# Fitting a minibinder to a PssE/Cps14G glycosyltransferase

The surface this binder covers runs from a glycine-rich turn at the start of a helix, past exposed tyrosines, to a phenylalanine-rich loop and the C-terminal helix. It belongs to a PssE/Cps14G family polysaccharide biosynthesis glycosyltransferase from Vibrionaceae.

Target sequence: MIKFLCTVGTTPFPSLIEYITVNFDNEVNDIFLQSAIKTNTKFIKSVDYVDNIGEYIDNYDVIVTHAGAGSIYSLLELHKKIIVVPNLERDDKHQFDISKYIEENNYGIVCWDINNLKKCIDEIEGLIFDEYEKRFFFKAEEIKGIIDND

The 93-residue minibinder lays its strands across the turn and the tyrosines, while its helices meet the target's C-terminal region.

Starting binder: GEPLLVDVEFFERKDDEDDDDSPYRFRVTVARGNYVITLTYRVINGKVEIRLESRDDEAKELLEKLILRRYKKAKDIEEFIDVVVKLLKRLLN

Modelled complex:
Amino acid sequence: MIKFLCTVGTTPFPSLIEYITVNFDNEVNDIFLQSAIKTNTKFIKSVDYVDNIGEYIDNYDVIVTHAGAGSIYSLLELHKKIIVVPNLERDDKHQFDISKYIEENNYGIVCWDINNLKKCIDEIEGLIFDEYEKRFFFKAEEIKGIIDND
Amino acid sequence: GEPLLVDVEFFERKDDEDDDDSPYRFRVTVARGNYVITLTYRVINGKVEIRLESRDDEAKELLEKLILRRYKKAKDIEEFIDVVVKLLKRLLN
Repeated sequence: MIKFLCTVGTTPFPSLIEYITVNFDNEVNDIFLQSAIKTNTKFIKSVDYVDNIGEYIDNYDVIVTHAGAGSIYSLLELHKKIIVVPNLERDDKHQFDISKYIEENNYGIVCWDINNLKKCIDEIEGLIFDEYEKRFFFKAEEIKGIIDND
Repeated sequence: GEPLLVDVEFFERKDDEDDDDSPYRFRVTVARGNYVITLTYRVINGKVEIRLESRDDEAKELLEKLILRRYKKAKDIEEFIDVVVKLLKRLLN
């Protein structure tokens, strides 16, 4: 049984959605898809958008995500096993940059070719990733200074 | 060195539990390596809500106050986002 949640954020990602809807179903797998657009899937549970995706994410250890920085950093803070799928059909340098960062730091798998996604999903449970530790900065004095001179 | 990443995500307004009359809800993420700041903007019951996704600390509340002041001075959402992105980039440099 394959179990994962896929999220594409706020921008449609048709090639990823098509791949998932063609290659998986809920009769034998536990898959949840957040698709950014209305998707009629007979075999895959899906929503186009939900305010609290975190409640759904809590039920899954493996998350397939587009290469959005907000999504990726949130998932890393939750210590999820992530598969990042950059949408390289668009000229989107930041998706490439965040994907390289994830790969170089061993924080997750980057699926550079969507056709390899099933292999990534099959292999991820056996992989060990480096631990992401968010750093906090304390800029209260700087911020107070900006406010006082405003 | 580590790249400075900026991500602006717009959320389509939907019927939900909260009354939201803004045509836009968005999230700005600015990150460099292990340092990340994420800000959300939405309108709830006609009131603008600006929140940082951060643990409770003095810097969070001060930054939210500063960002709200910049919202009130901005002529439109595009200018506001530009100002916020520049501010967050400054704080991560």

Every complex described here is a model, and every binding outcome is a prediction rather than a measurement. Each design adds mutations to the reference, meaning the best binder so far, and is compared with it.

## The first helix and the first strand

Q: What happens with Leu66 to Ala and Lys73 to Arg? In the binder's first helix, Leu66 rests against target Ile146 and Ile147, while Lys73 grazes target Asp150.

A: The pair is predicted to be tolerated, and the starting binder remains the reference. Ala66 still reaches Ile147, and Arg73 has no lasting partner. Binder Leu91 picks up Ile146, which may offset the lost packing.

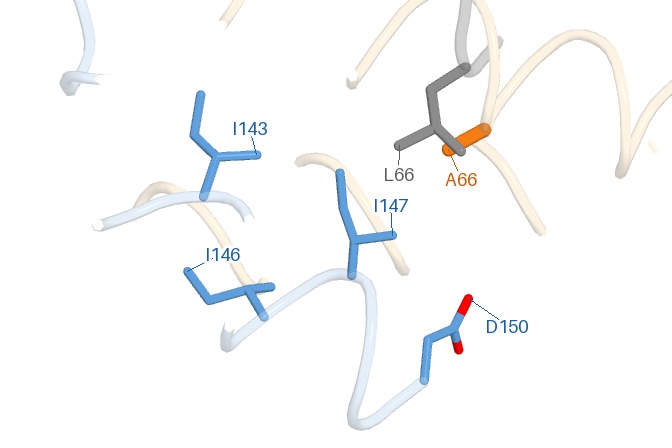
Leu66 to Ala near target Ile143, Ile146 and Ile147, with the old side chain in gray, the new one in orange and target residues in blue. Each close-up shows one of several predicted models, with close polar atoms joined by dashes; some don't hold up in repeat predictions, and the text doesn't count them.

Q: What about Asp7 to Val, Glu9 to Arg and Phe11 to Tyr, all on the first strand? Asp7 hydrogen-bonds to the backbone of target Ala69, Glu9 skims target Thr10, His66 and Gly70, and Phe11 leans on Thr10.

A: There is little change in silico, so the reference stays. None of the new side chains holds a steady contact. The binder shifts, bringing its Glu2 against target Tyr73, Tyr101 and Tyr132, perhaps in compensation.

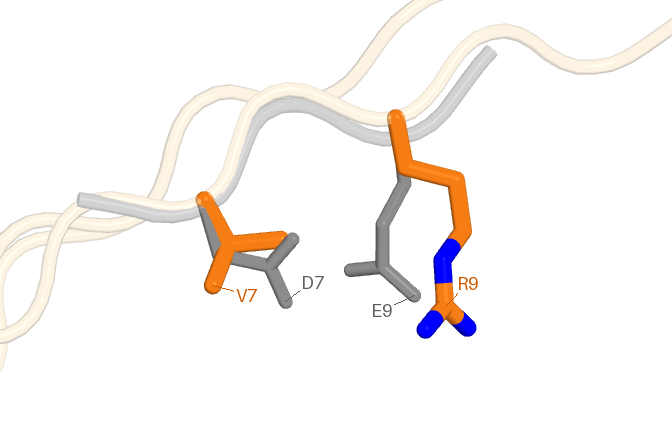
Asp7 to Val and Glu9 to Arg, with the old binder superimposed on the new pose.

Q: How do Arg55 to Glu and Ala59 to Ser fare? Loop residue Arg55 lies against target Phe136, and Ala59, in the first helix, touches target Ala140.

A: This design outperforms the reference in silico and replaces it. Glu55 stays against Phe136, while Ser59 meets target Phe137 and hydrogen-bonds to the backbone of target Lys139 and Ala140. A small hydroxyl plausibly suits this exposed backbone, although either mutation could contribute.

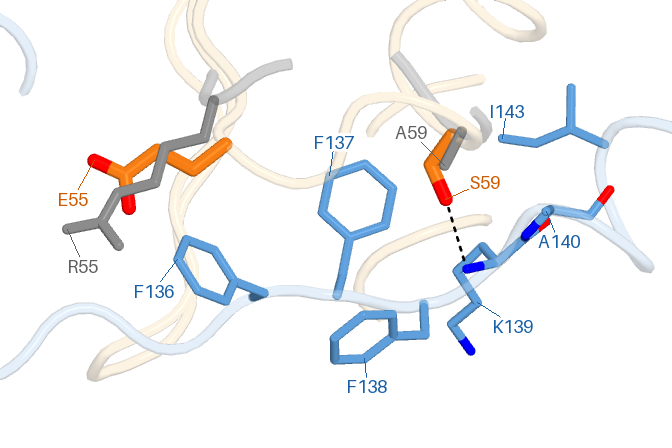
Ala59 to Ser and Arg55 to Glu beside target Phe136, Phe137, Lys139 and Ala140.

Q: What follows from Asp7 to Val, Leu66 to Ile and Arg70 to Glu? Asp7 bonds to target Ala69, Leu66 covers target Ile146 and Ile147, and Arg70, in the first helix, forms a salt bridge with target Asp150.

A: The combination is predicted to be severely damaging and is dropped. No reliable binding arrangement emerges, so new contacts cannot be read. Placing a negative charge beside Asp150 is one possible cause.

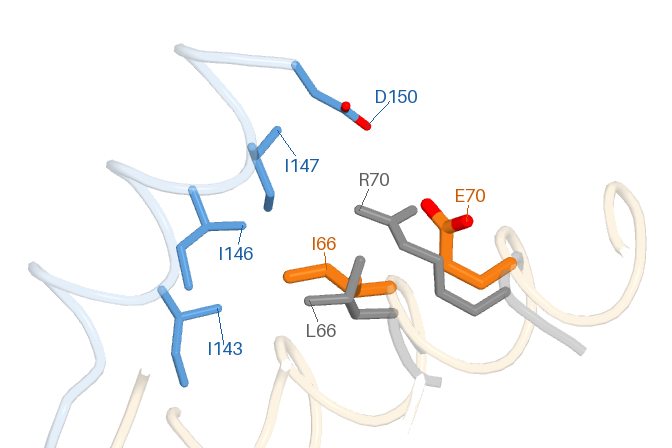
Leu66 to Ile and Arg70 to Glu near target Ile146, Ile147 and Asp150.

Q: What do Asp7 to Phe and Ser59 to Pro do? Both original residues hydrogen-bond to target backbone, Asp7 at Ala69 and Ser59 at Lys139 and Ala140.

A: The design underperforms by a wide margin in silico and is discarded. Its placement on the target is uncertain. Neither new side chain can supply those hydrogen bonds, and proline may also distort the helix.

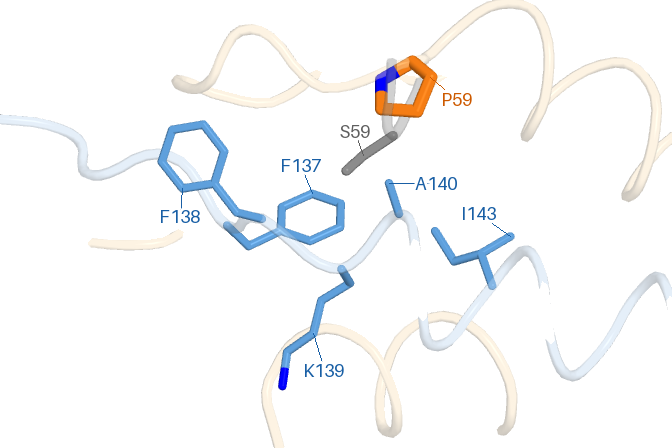
Ser59 to Pro, overlaid on the earlier design's pose, near target Phe137, Lys139 and Ala140.

Q: How does the binder respond to Asp7 to Thr, Arg69 to Asn and Leu87 to Tyr? Asp7 contacts target Ala69, Arg69 links the first helix to target Asp150 and the Ile147 backbone, and Leu87, in the second helix, brushes target Ile146.

A: These mutations are predicted to be very damaging, and none is kept. The model cannot place the binder with confidence. Losing arginine's charge and reach could matter, as could crowding by the tyrosine.

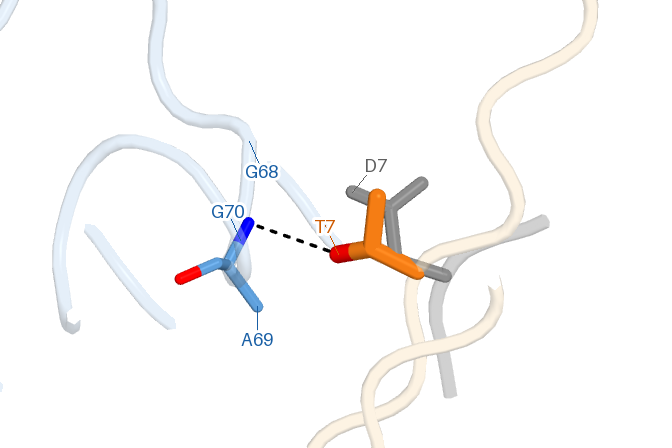
Asp7 to Thr beside target Gly68, Ala69 and Gly70.

## The sheet and its neighbors

Q: What comes of Asp7 to Tyr with Phe11 to Met? In the reference, Asp7 bonds to the target's Ala69 backbone and Phe11 sits against target Tyr49.

A: It underperforms in silico, leaving the reference in place. Tyr7 lies against target Gly68, Ala69 and His94 without the hydrogen bond, and Met11 touches target Thr10. Binder Arg27 and Thr29 both lose target Gly70, suggesting that the ring props the sheet away.

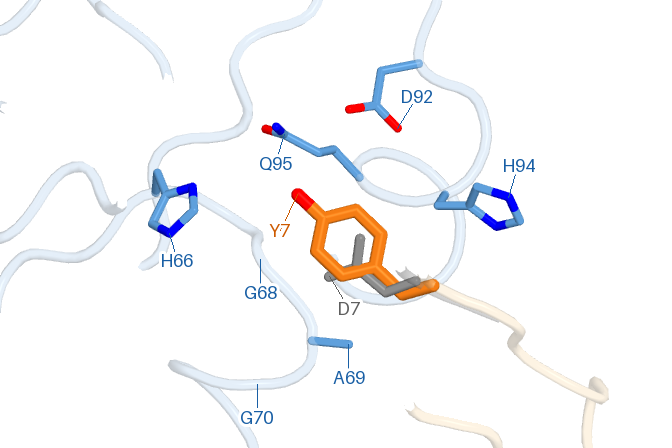
Asp7 to Tyr among target Gly68, Ala69, Gly70 and His94.

Q: And Asp7 to Glu with Ile37 to Leu? Asp7 holds the same bond to target Ala69, while Ile37, on the third strand, touches target Phe137.

A: The pair is predicted to be advantageous and joins the reference. Glu7 hydrogen-bonds to the backbone of target Ala69 and Gly70 and rests on Gly68, while Leu37 keeps Phe137. Backbone NH groups at the start of a helix welcome a carboxylate, and the longer glutamate probably reaches them more easily. Leu37 may also help.

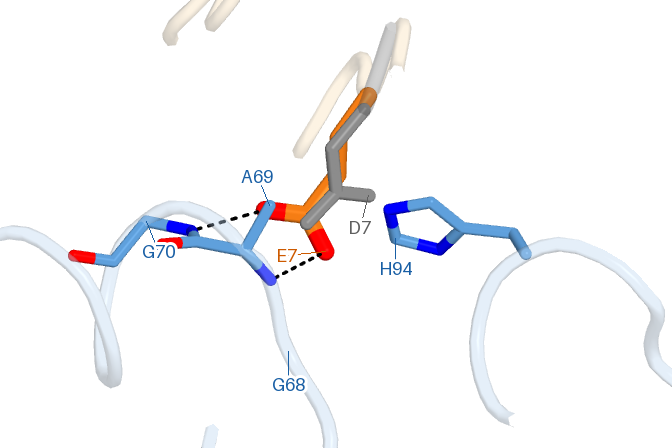
Asp7 to Glu with target Gly68, Ala69, Gly70 and His94.

Q: What is the effect of Leu5 to Phe, Arg25 to Lys and Tyr35 to Gln, on the first, second and third strands? Leu5 touches target Ile98, Arg25 has no regular partner, and Tyr35 lies against target Arg135 and Phe137.

A: Together they outperform the reference in silico, and all are carried forward. Phe5 nestles among target Tyr73, Asp97, Ile98 and Tyr101, a patch that seems suited to an aromatic ring. Lys25 forms a salt bridge with target Asp51, and Gln35 hydrogen-bonds to Arg135 and the target's Phe136 backbone. Any of these could explain the gain.

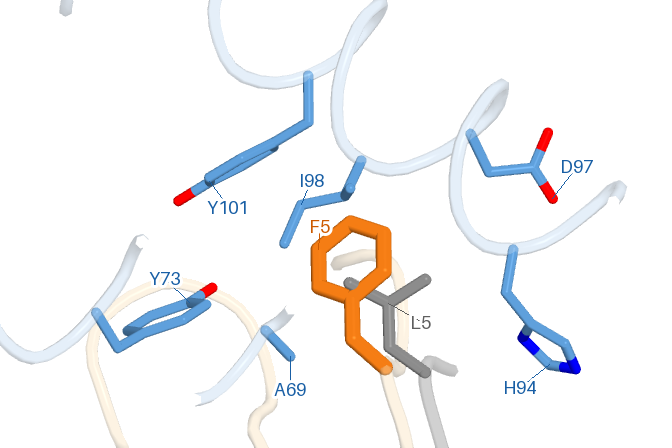
Leu5 to Phe among target Tyr73, Asp97, Ile98 and Tyr101.

## Around the rim

Q: Where do Ser54 to Thr and Lys73 to Arg lead? Loop residue Ser54 only grazes target Phe137, and Lys73 now has no consistent target contact.

A: Both are predicted to be tolerated, but the reference is unchanged. Thr54 remains marginal, and Arg73 forms a salt bridge with target Asp150. That may add little because binder Arg69 and Arg70 already serve this charge.

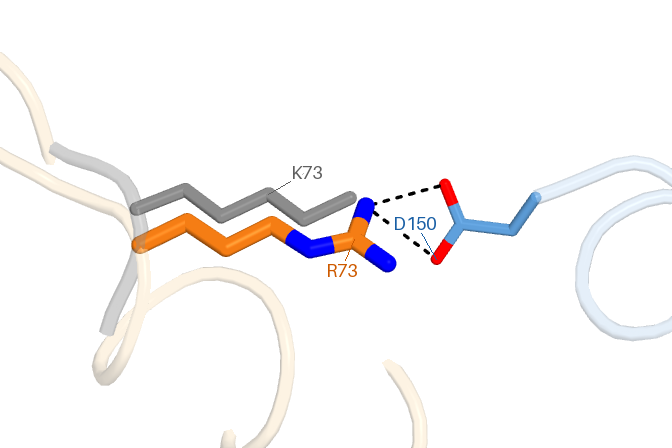
Lys73 to Arg beside target Asp150.

Q: What about Phe10 to Ile, Asp15 to Glu and Ser54 to Thr? Phe10, on the first strand, brushes target Thr10, loop residue Asp15 has no stable target partner, and Ser54 skims target Phe137.

A: The result is about level in silico, and nothing is adopted. Contacts stay as sparse as before, as might be expected when peripheral residues keep their general chemistry.

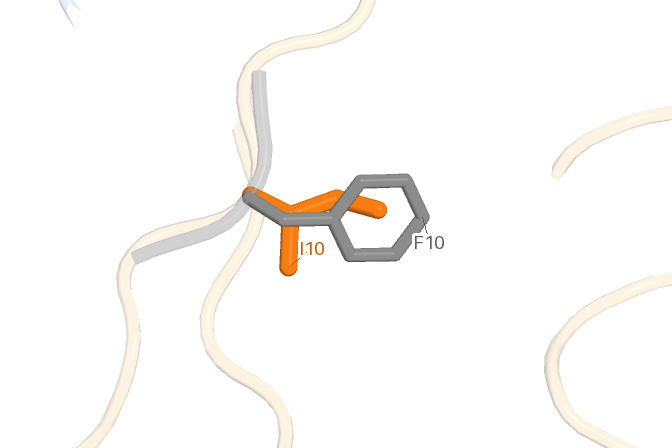
A close view of Phe10 to Ile on the binder.

Q: How do Val43 to Gln, Lys73 to Arg and Val84 to Ile compare? They sit in the third strand, first helix and second helix, respectively, and none steadily touches the target.

A: This set is predicted to be neutral, so the reference holds. Gln43 and Ile84 stay off the interface, and Arg73 again pairs with target Asp150 without evident benefit.

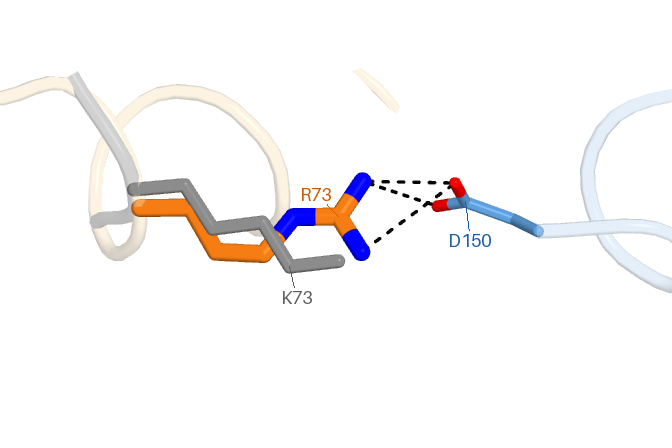
Lys73 to Arg and target Asp150 in this design.

## Facing the target's C-terminal loop and helix

Q: What happens with Gln35 to Thr and Glu55 to Leu? Gln35 hydrogen-bonds to target Arg135 and Phe136. Glu55 touches Phe136 and, in this reference, forms a salt bridge with target Lys134.

A: The pair is predicted to be damaging and is set aside. Both new residues settle against target Phe137, while binder Ser59, Leu63 and Leu91 lose it. Binder Ser54 gains a hydrogen bond to Lys134, apparently too little to repay the lost contacts.

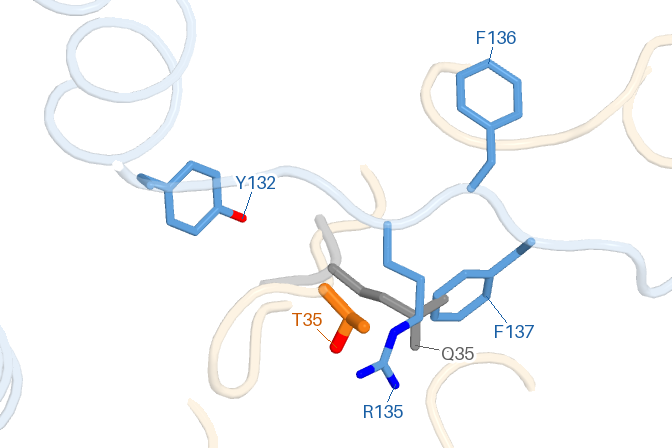
Gln35 to Thr near target Tyr132, Arg135, Phe136 and Phe137.

Q: What do Glu9 to Gln and Glu58 to Leu bring? Glu9 hardly reaches target Thr10, whereas Glu58, in the first helix, touches target Ala140 and pairs with target Lys144.

A: The design underperforms in silico and is not kept. Gln9 stays peripheral, and Leu58 retains Ala140 but cannot form a salt bridge. The link from binder Glu55 to target Lys134 also disappears. These losses may outweigh a new bridge between binder Arg90 and target Glu142.

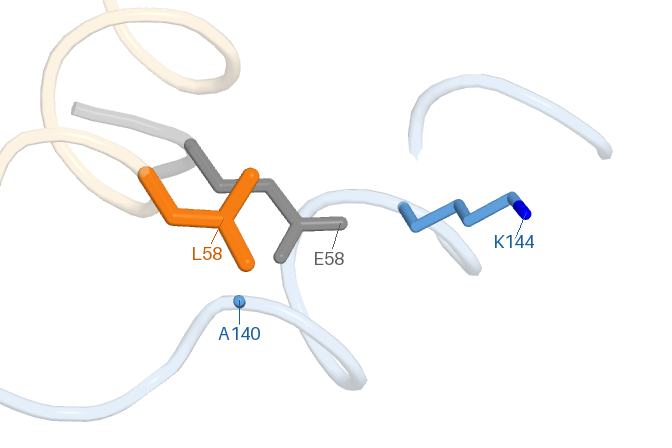
Glu58 to Leu beside target Ala140 and Lys144.

Q: How does Phe10 to Ile fare alongside Arg90 to Tyr? Phe10 lightly touches target Thr10, and Arg90, in the second helix, lies against target Ile146.

A: The mutations are predicted to be tolerated, without displacing the reference. Ile10 stays at the margin, and Tyr90 gives up the Ile146 contact for a hydrogen bond to target Glu142, seemingly an even trade.

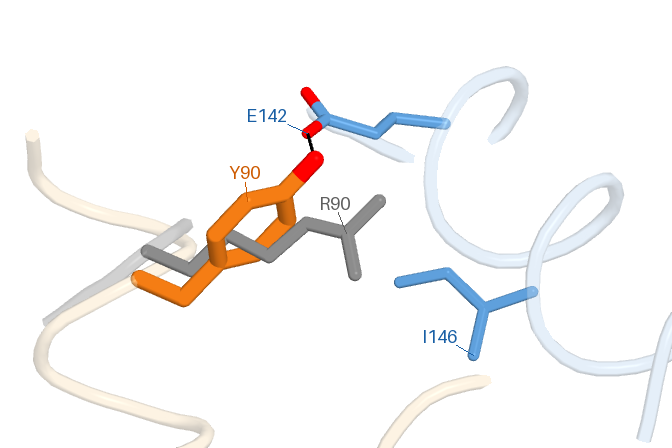
Arg90 to Tyr with target Glu142 and Ile146.

Q: What results from Gly33 to Val and Leu62 to Trp? The backbone of loop residue Gly33 hydrogen-bonds to target Tyr73 and Tyr101. Leu62, in the first helix, sits among target Ala140, Ile143, Lys144 and Ile147.

A: In silico, this design underperforms heavily, and it is dropped. Val33 loses the Tyr101 bond and Trp62 loses Ala140. Binder Gln35, Glu55 and Leu63 also give up interactions with the target loop. Added bulk at either site could be responsible.

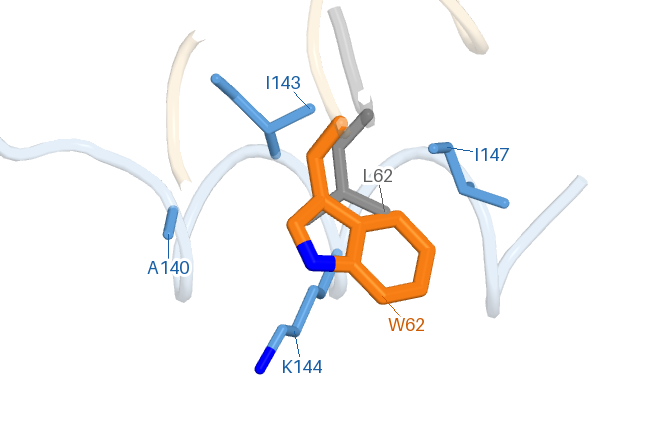
Leu62 to Trp among target Ala140, Ile143, Lys144 and Ile147.

Q: And Leu62 to Phe with Leu63 to Ile? Leu62 occupies that same patch of target helix, while neighboring Leu63 touches target Phe137.

A: The change is predicted to be damaging, so both leucines stay. Phe62 loses target Ala140, as tryptophan does, and Ile63 moves to target Ile143. Binder Gln35, Glu55 and Ser59 lose loop interactions, hinting that the new shapes alter how the helix sits.

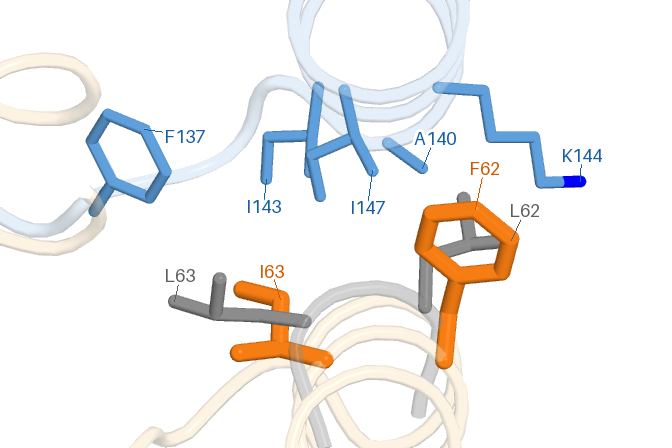
Leu62 to Phe and Leu63 to Ile near target Phe137, Ala140, Ile143 and Ile147.

Q: What comes of Val36 to Met and Arg70 to Tyr? Val36, on the third strand, rests on target Tyr73, and Arg70 pairs with target Asp150.

A: The design roughly matches the reference in silico and is not adopted. Met36 keeps Tyr73, while Tyr70 only brushes target Ile146 and Asp150. The Arg70 salt bridge looks dispensable, perhaps because binder Arg69 remains.

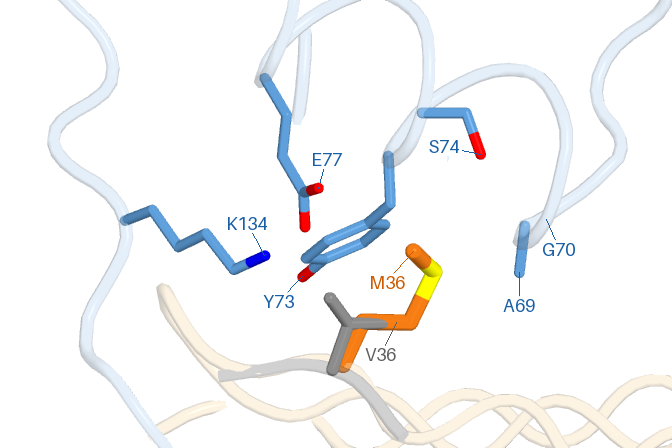
Val36 to Met near target Tyr73, Ser74, Glu77 and Lys134.

## The whole interface

The best design carries Leu5 to Phe, Asp7 to Glu, Arg25 to Lys, Tyr35 to Gln, Ile37 to Leu, Arg55 to Glu and Ala59 to Ser. It far outperforms the starting binder in silico, and its interface is modeled with confidence.

Final binder: GEPLFVEVEFFERKDDEDDDDSPYKFRVTVARGNQVLTLTYRVINGKVEIRLESEDDESKELLEKLILRRYKKAKDIEEFIDVVVKLLKRLLN

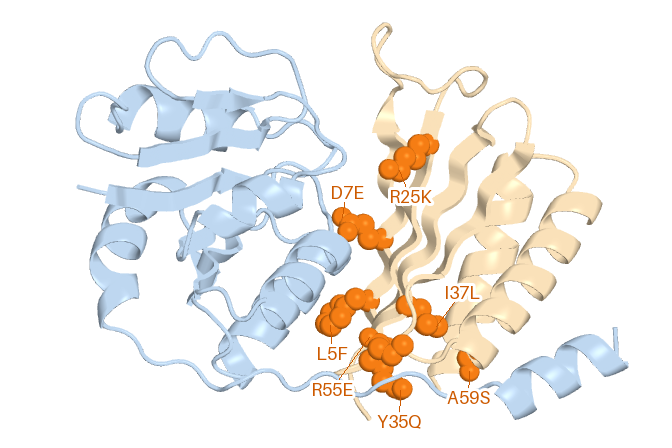
The final complex, with the target in pale blue, the binder in pale orange and side chains that differ from the start as orange spheres.

On the binder's sheet, the predictions favor an aromatic ring at position 5 against the target's tyrosines, glutamate at 7 for the backbone of target Ala69 and Gly70, and lysine at 25 opposite target Asp51. Along the target's C-terminal region, they favor hydrogen-bonding side chains at binder positions 35 and 59, glutamates at 55 and 58 facing target Lys134 and Lys144, and leucines at 37, 62 and 63 against target Phe137 and the adjoining helix. Because the mutations come in groups, each preference is an inference.

The predictions argue against aromatic bulk at binder positions 7 and 62, and against trading the polar residues at 55, 58 and 59 for nonpolar ones. More tentatively, they favor keeping binder Gly33 and Arg69 and avoiding an acid beside target Asp150. Extra positive charge there, like conservative changes around the rim, brings no clear predicted gain.